A leucine flanked by a serine and a lysine offered a greasy spot on an otherwise highly charged helix of the target, 6-carboxy-5,6,7,8-tetrahydropterin synthase from Robiginitomaculaceae. The binder was an antibody Fv, numbered here sequentially along each chain.

Target sequence: MAAYLEIEKDFQFEAAHYFGHPDANDLFKHIHGHSFTGKVIVRGDAQSDKGWIRDLWKIETLVKEVVEPLDHSLLNNIEGLEQPALEQIAMWIFERLSLKLPGLICVEVGRPTCGERARYCVLPDSSVT

Starting heavy and light chains: VH: EVQLVESGGGLIQPGGSLRLSCAASGFNMGYRHMSWVRQAPGKGLEWVSVIFMSGSTGYADSVKGRFTISRDNSKNTLYLQMSSLRAEDTAVYYCARDLVTGSDYWGQGTMVTVSS VL: DIQMTQSPFTLSASVGDRVTITCRASQSITSYINWYQQKPGKAPKLLIYASDRLESGVPSRFSGSESGTDFTLTISSLQPEDFATYYCQQPDYYGTTFGQGTKVEIK

This is the structural model for those sequences.
């Protein structure tokens, strides 16, 4: 069994959202603001460093760049988040990081005040080239 | 053994349509990002499109709105539907397995020629 | 869009020479890059990922580094099988970019 290392980087943002097509009579009931928290998990092989980033500032900067457009926004206006359930937000963040952040395995997004969290995780890559 | 085999290339007139296929073996395509990359004769590599594990897609600006990437995981096959073809789309089209860390396996390519 | 400019376009070298190829980003990026080798009539082959990590099976004479907007591929002692065209690549969700290529030829 090979040893590996994991690094987590926490993030947070404030945003509003709604689901479905809002009825004009109940529009304010459909729009909700939340504090969102989450984390990005990066895994690397301790010996070969394959897929691992050693530089935490790069992880932090990349996560900040991806999360920044979500902060202080109406999520439904963001391409790819027209239906912004927690799992969709996690997938959205994962995909925008996945080509830039070697070793990315998981993104978690939650709403602490609702006690809810969702994760989008890639199964460990057992396919060795 | 990982293999990617492209097919469906050929000669087509401008404005025409063509569908490329990439048959994969030795791995499960559904667990990978998959890409199309093209190379015009005598020129460099140009990324064309990606399909992510989730099924989300991305396209180069030069092909957006004209090309559609898709896959059928039950057949382990990637597709590129090309429409409104132009002379500048003439290239060898490669299928590539796109890992987070770069494209580790490529097919041998299929030639698309767009000419009157 | 980030442009990746490779230099030199063509490089003539002898077996045993140290070879350096540079790829420059048009602006500062927080990104890793990949390097590919391509021989005539063949598909590209991944050499270096994450700017400085060797892909499995790649000889240790190949190395990569980065400094600011400059990314470098070095071959410490050129071998006959290393005469090829080399490409850098900046992967990104919003648009992946390859450099123009550097052809390494026999002097």

That leucine, target Leu99, lay against heavy Phe52. The light chain reached target Arg96 and Lys100, as well as Lys58 on a second helix. All structures and binding effects below are computed estimates that only experiments could confirm. Each mutant was compared with the parent, meaning the best design up to that point.

Light p.Tyr93Phe, in CDR-L3, was predicted to be harmless. Removing the hydroxyl cost a hydrogen bond to target Arg96, but the ring still rested against Glu95 and Arg96, which suggested that packing was enough in this setting. The parent kept its tyrosine.

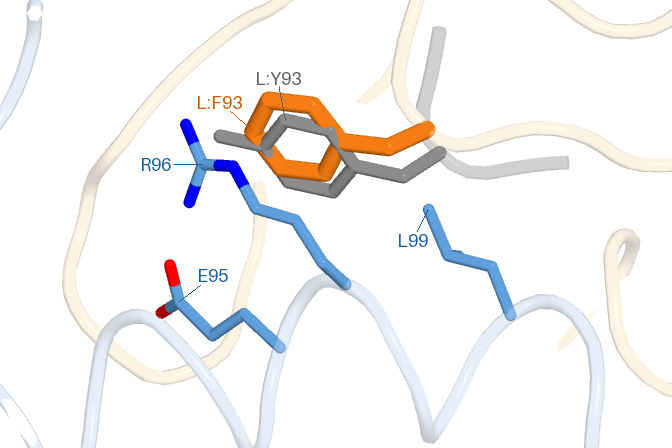
Light p.Tyr93Phe near target Glu95, Arg96 and Leu99, with the old side chain gray, the new one orange and target residues blue. Each close-up shows one of several predicted models, with close polar atoms joined by dashes; only those that persist from model to model count as bonds in the text.

Heavy p.Arg32Tyr, in CDR-H1, made binding more likely, by the model. The arginine had formed a salt bridge with target Asp125, whereas the tyrosine only grazed Ser126. Exposed salt bridges are often worth little because water competes for both charges, but the contacts did not explain the gain. This mutant became the parent.

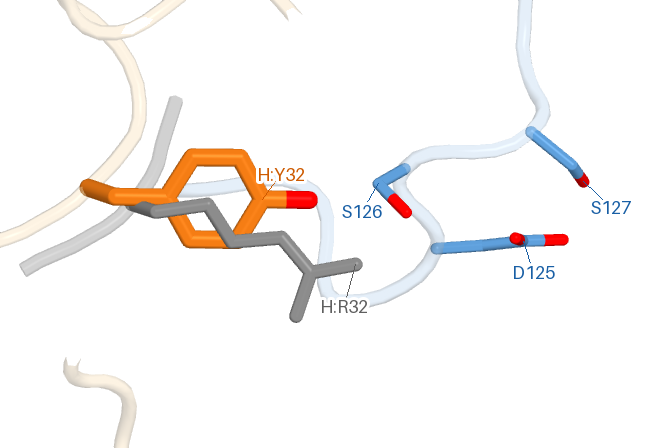
Heavy p.Arg32Tyr near target Asp125, Ser126 and Ser127.

In CDR-H3, heavy p.Asp98Leu was predicted to be helpful and was carried forward. The aspartate had hardly reached target Leu99, while the new leucine packed against it. A hydrocarbon probably suited that neighbor better than a carboxylate, which is costly to strip of water. Light Thr30 also settled against target Lys58, and light Ser31 gained a backbone hydrogen bond with that lysine.

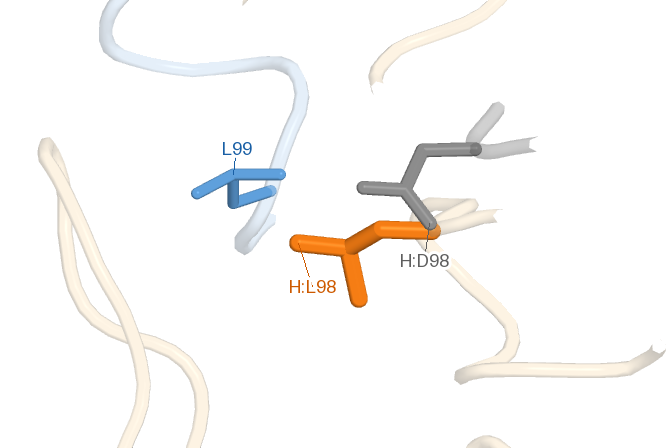
Heavy p.Asp98Leu beside target Leu99.

Heavy p.Phe52Tyr in CDR-H2, combined with light p.Tyr94Gly in CDR-L3, was predicted to be harmful. Phe52 had lain across target Glu95 and Leu99, but the tyrosine kept only Glu95. The glycine gave up a faint contact with Arg96, and light Thr30 and Ser31 let go of Lys58. Lost cover on Leu99 was a plausible cause, though the substitutions could not be judged separately. Neither was kept.

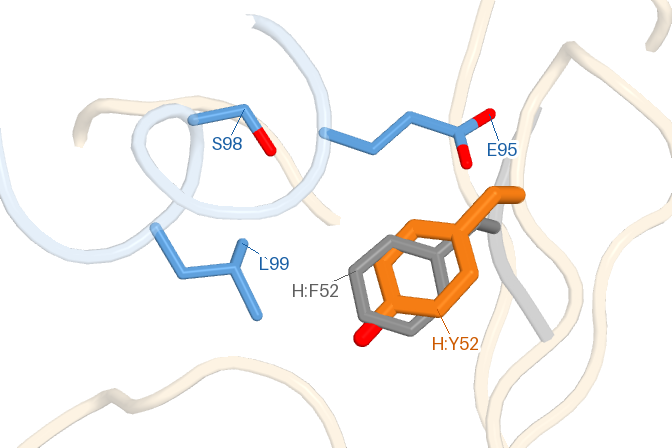
Heavy p.Phe52Tyr near target Glu95, Ser98 and Leu99.

The model rated heavy p.Val100Asn, in CDR-H3, more likely to bind. Valine had packed against target Ser98, Leu101 and Pro102, where the helix runs into a loop. Asparagine touched Ser98, Pro102 and Gly103 and hydrogen-bonded to the backbone of Leu104. Helix ends expose backbone groups, which may have favored a polar side chain. The mutant took over as parent, although light Glu66 now sat near the like charge of target Asp55.

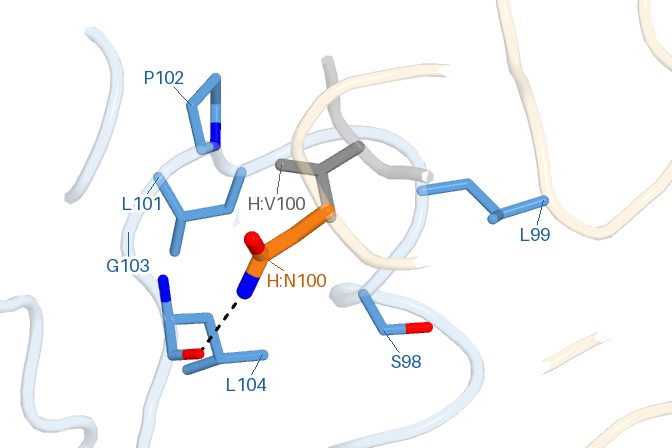
Heavy p.Val100Asn beside the target stretch from Ser98 to Leu104.

Light p.Tyr32Met, in CDR-L1, left predicted binding about the same. Tyrosine had contacted target Lys58 and Pro102, and methionine contacted Ile53 and Lys58 in a shifted pose. Light Thr30 and Tyr49 found hydrogen bonds to target Glu65 and the Gly51 backbone, perhaps offsetting those lost by heavy Asn100 and light Ser31. The parent stood.

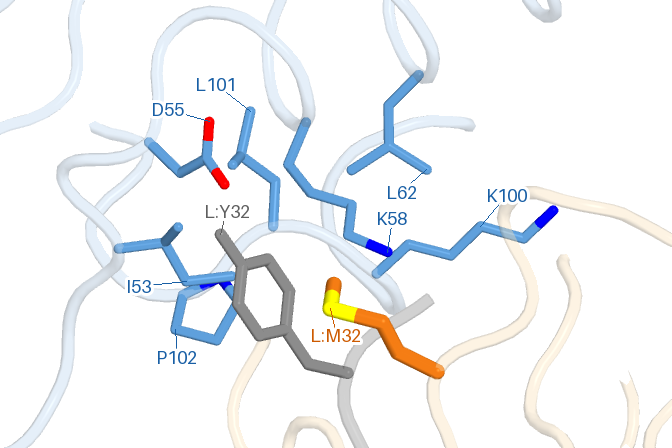
Light p.Tyr32Met among target Ile53, Asp55, Lys58 and Pro102.

Together, heavy p.Tyr32Trp and light p.Asp92Thr were predicted to be harmless. The larger CDR-H1 ring packed against target Asp125, while the threonine in CDR-L3 surrendered a salt bridge to Lys100. Light Thr30 and Pro91 picked up contacts with that lysine, but light Tyr93 lost its hydrogen bond to Arg96. Gains and losses may have cancelled, and the pair was not adopted.

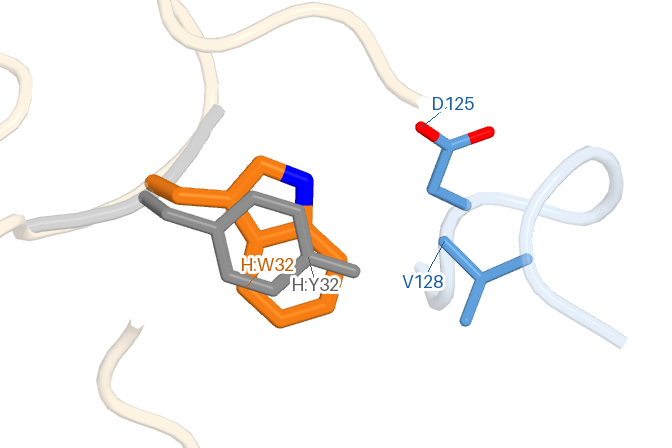
Heavy p.Tyr32Trp near target Asp125 and Val128.

Light p.Tyr94Lys made binding neither more nor less likely, by the model. The tyrosine had only brushed target Arg96, and the lysine made no lasting contact, as would fit a position on the fringe of the interface. Tyrosine was retained.

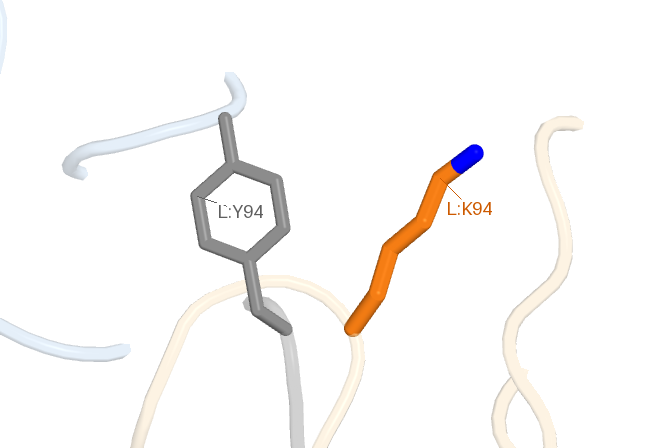
Light p.Tyr94Lys, with the old binder laid onto the new pose and no target residue close enough to draw.

Heavy p.Asn100Ser was predicted to be harmless. The asparagine's packing and its bond to target Leu104 gave way to a backbone-to-backbone hydrogen bond with Ser98, and heavy Met53 lost touch with Val122. The advantage over valine therefore seemed to lie in a small polar residue more than in one particular bond. Asparagine stayed.

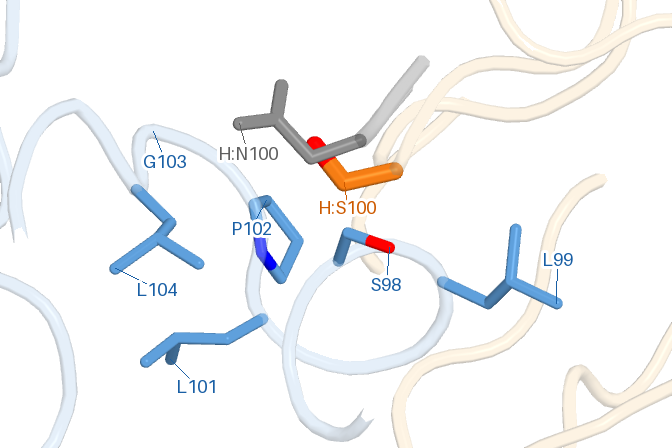
Heavy p.Asn100Ser near target Ser98, Pro102, Gly103 and Leu104.

The mutant carrying heavy p.Phe52Gly and light p.Arg53Glu was less likely to bind, by the model. In CDR-L2, the glutamate replaced glancing contacts with salt bridges to target Lys50 and Arg54. Glycine, however, removed the ring that had covered Glu95 and Leu99, although heavy His33 now touched both. Light Tyr93 also lost its bond to Arg96. The missing ring may have outweighed the new charge pairs, but neither substitution was tested alone. Both were dropped.

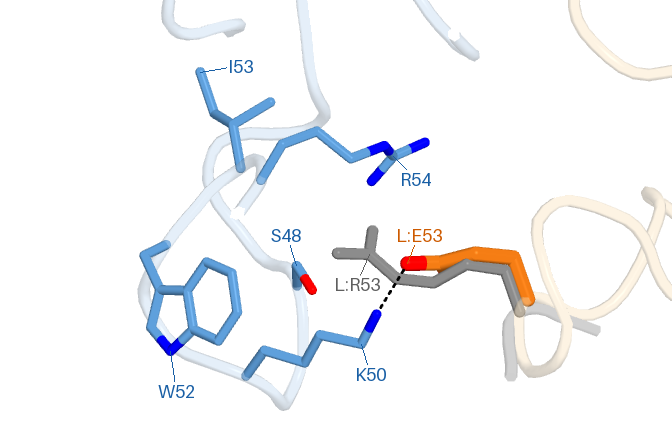
Light p.Arg53Glu near target Lys50, Trp52 and Arg54.

Light p.Pro91Ile, in CDR-L3, was predicted to be harmful and was set aside. Both residues packed against target Leu99, yet with isoleucine the hydrogen bonds from heavy Asn100 to Leu104 and from light Ser31 to Lys58 disappeared. Proline restricts the backbone, so it may have held the loop in a shape that let the rest of the interface fit.

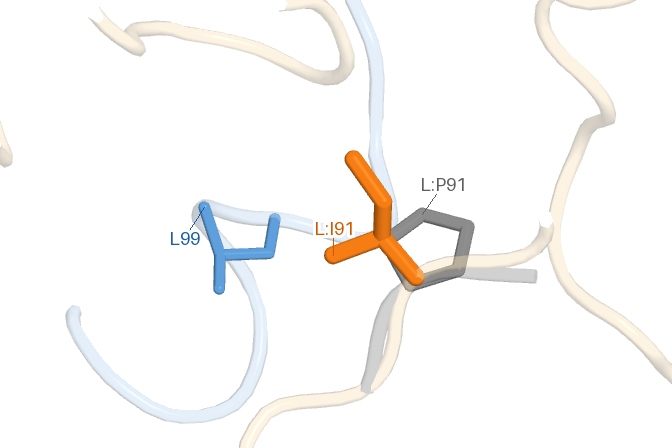
Light p.Pro91Ile beside target Leu99.

Heavy p.Met53Ile and p.Leu99Asn, made together, were predicted to be helpful. In CDR-H2, isoleucine packed against Val122 on a target strand, as methionine had, but with a less flexible side chain. In CDR-H3, asparagine made no stable contact where leucine had skimmed target Ser98 and Leu99. Light Glu66 was no longer close to Asp55, easing a possible repulsion, while heavy Leu98 lost its contact with target Leu99. The contacts gave no clear credit to either substitution, and both entered the parent.

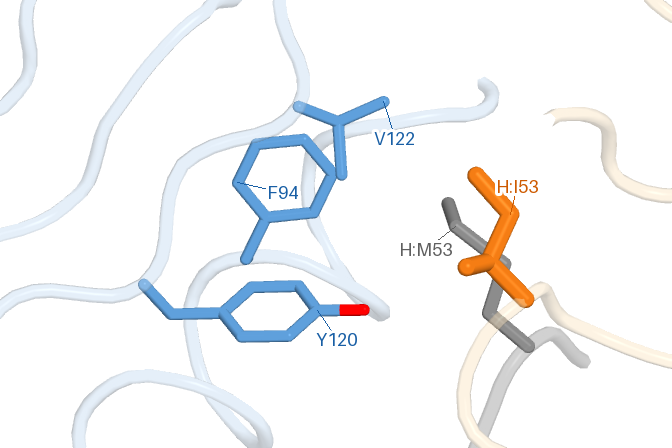
Heavy p.Met53Ile near target Phe94, Tyr120 and Val122.

Light p.Tyr93Phe with light p.Tyr94Thr was far less likely to bind, by the model. Phenylalanine still leaned on target Arg96 but lost both the hydrogen bond to it and the packing on Glu95. Threonine lost the faint contact that Tyr94 had made with Arg96. Since p.Tyr93Phe alone had been tolerated in an earlier parent, the large drop may have reflected the threonine, the combination or the changed background. Both tyrosines remained.

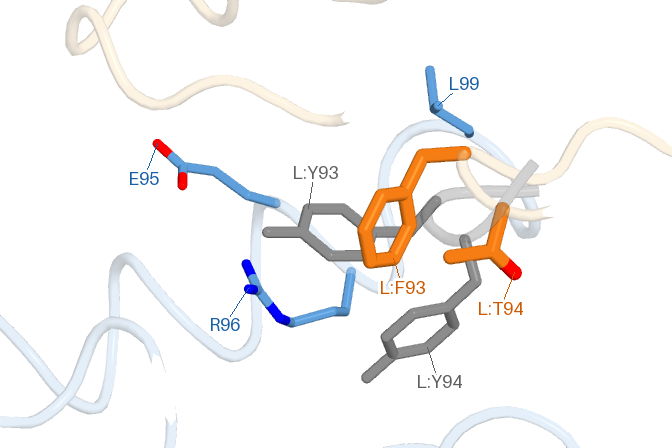
Light p.Tyr93Phe and p.Tyr94Thr near target Glu95, Arg96 and Leu99.

For heavy p.Ser56Asn, in CDR-H2, the prediction was a harmless exchange. Both side chains hydrogen-bonded to target Glu95, and the asparagine added some packing against it. Either small donor appeared to satisfy the carboxylate, and serine was left in place.

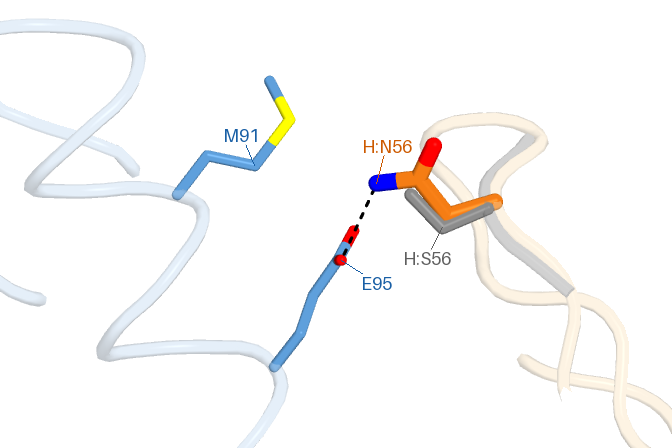
Heavy p.Ser56Asn near target Met91 and Glu95.

Light p.Tyr32His was predicted to be harmful. In this parent, the tyrosine hydrogen-bonded to target Asp55 and packed against Asp55, Lys58 and Pro102. The shorter histidine kept only Pro102, and light Thr30 and Ser31 left Lys58, despite new hydrogen bonds elsewhere to Glu65 and Arg96. The tolerated methionine had still reached Lys58, so contact with that lysine may have mattered more than having a ring. The substitution was discarded.

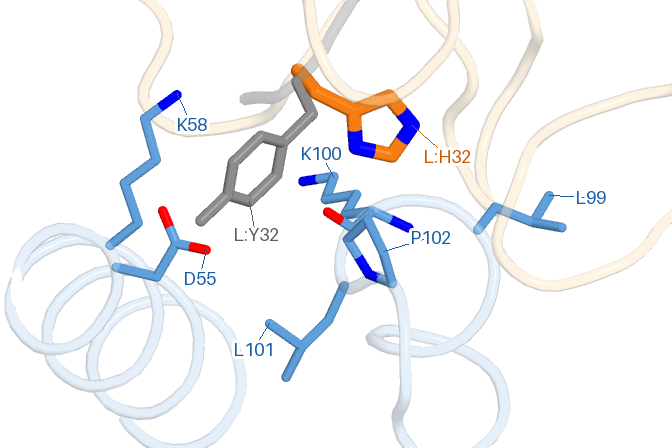
Light p.Tyr32His near target Asp55, Lys58 and Pro102.

Light p.Arg53Lys had no clear effect on predicted binding. Arginine had rested against target Lys50, whereas lysine only just reached Ser48. The charge was conserved and the lost contact seemed peripheral, so the parent was unchanged.

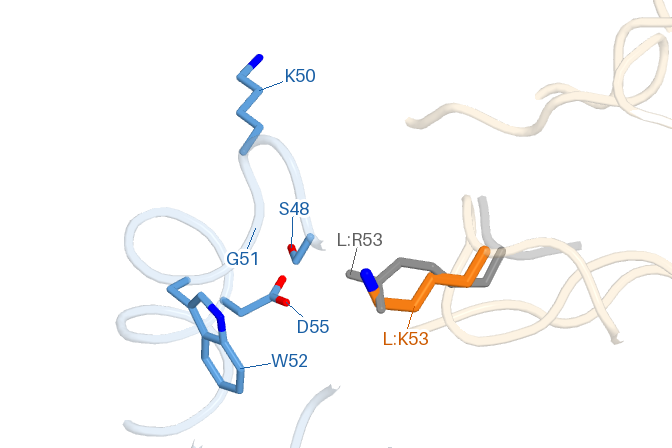
Light p.Arg53Lys near target Ser48, Lys50 and Trp52.

The best design overall carried heavy p.Arg32Tyr, p.Met53Ile, p.Asp98Leu, p.Leu99Asn and p.Val100Asn, with the original light chain. By the model, it was far more likely to bind than the starting design, and its interface was predicted with confidence.

Final heavy and light chains: VH: EVQLVESGGGLIQPGGSLRLSCAASGFNMGYYHMSWVRQAPGKGLEWVSVIFISGSTGYADSVKGRFTISRDNSKNTLYLQMSSLRAEDTAVYYCARLNNTGSDYWGQGTMVTVSS VL: DIQMTQSPFTLSASVGDRVTITCRASQSITSYINWYQQKPGKAPKLLIYASDRLESGVPSRFSGSESGTDFTLTISSLQPEDFATYYCQQPDYYGTTFGQGTKVEIK

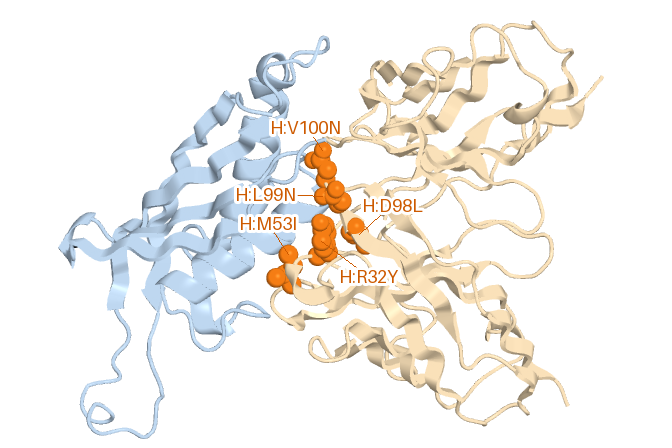
The final complex, with the target pale blue, the binder pale orange and side chains that differ from the start as orange spheres.

The predictions favored nonpolar cover for target Leu99, supplied by heavy Phe52 and light Pro91 with heavy Thr101 alongside, and an aliphatic residue at heavy 53 against Val122. Around that core, they favored small hydrogen-bond donors at heavy 54 and 56 for Glu95, and a small polar residue at heavy 100, where the final asparagine bonded to the Gly103 backbone. Leucine fared better than aspartate at heavy 98, and tyrosine better than arginine at heavy 32.

On the light chain, the favored design held Tyr93 against target Glu95 and Arg96, and had a side chain at position 32 long enough to reach Lys58, supported by Thr30 and Ser31. Light Glu66 and Asp92 paired with Lys58 and Lys100, although salt bridges alone were a poor guide to predicted binding. The changes to avoid were isoleucine at light 91, histidine at light 32 and the joint replacement of light Tyr93 and Tyr94, with replacement of heavy Phe52 also suspect on the evidence of double mutants.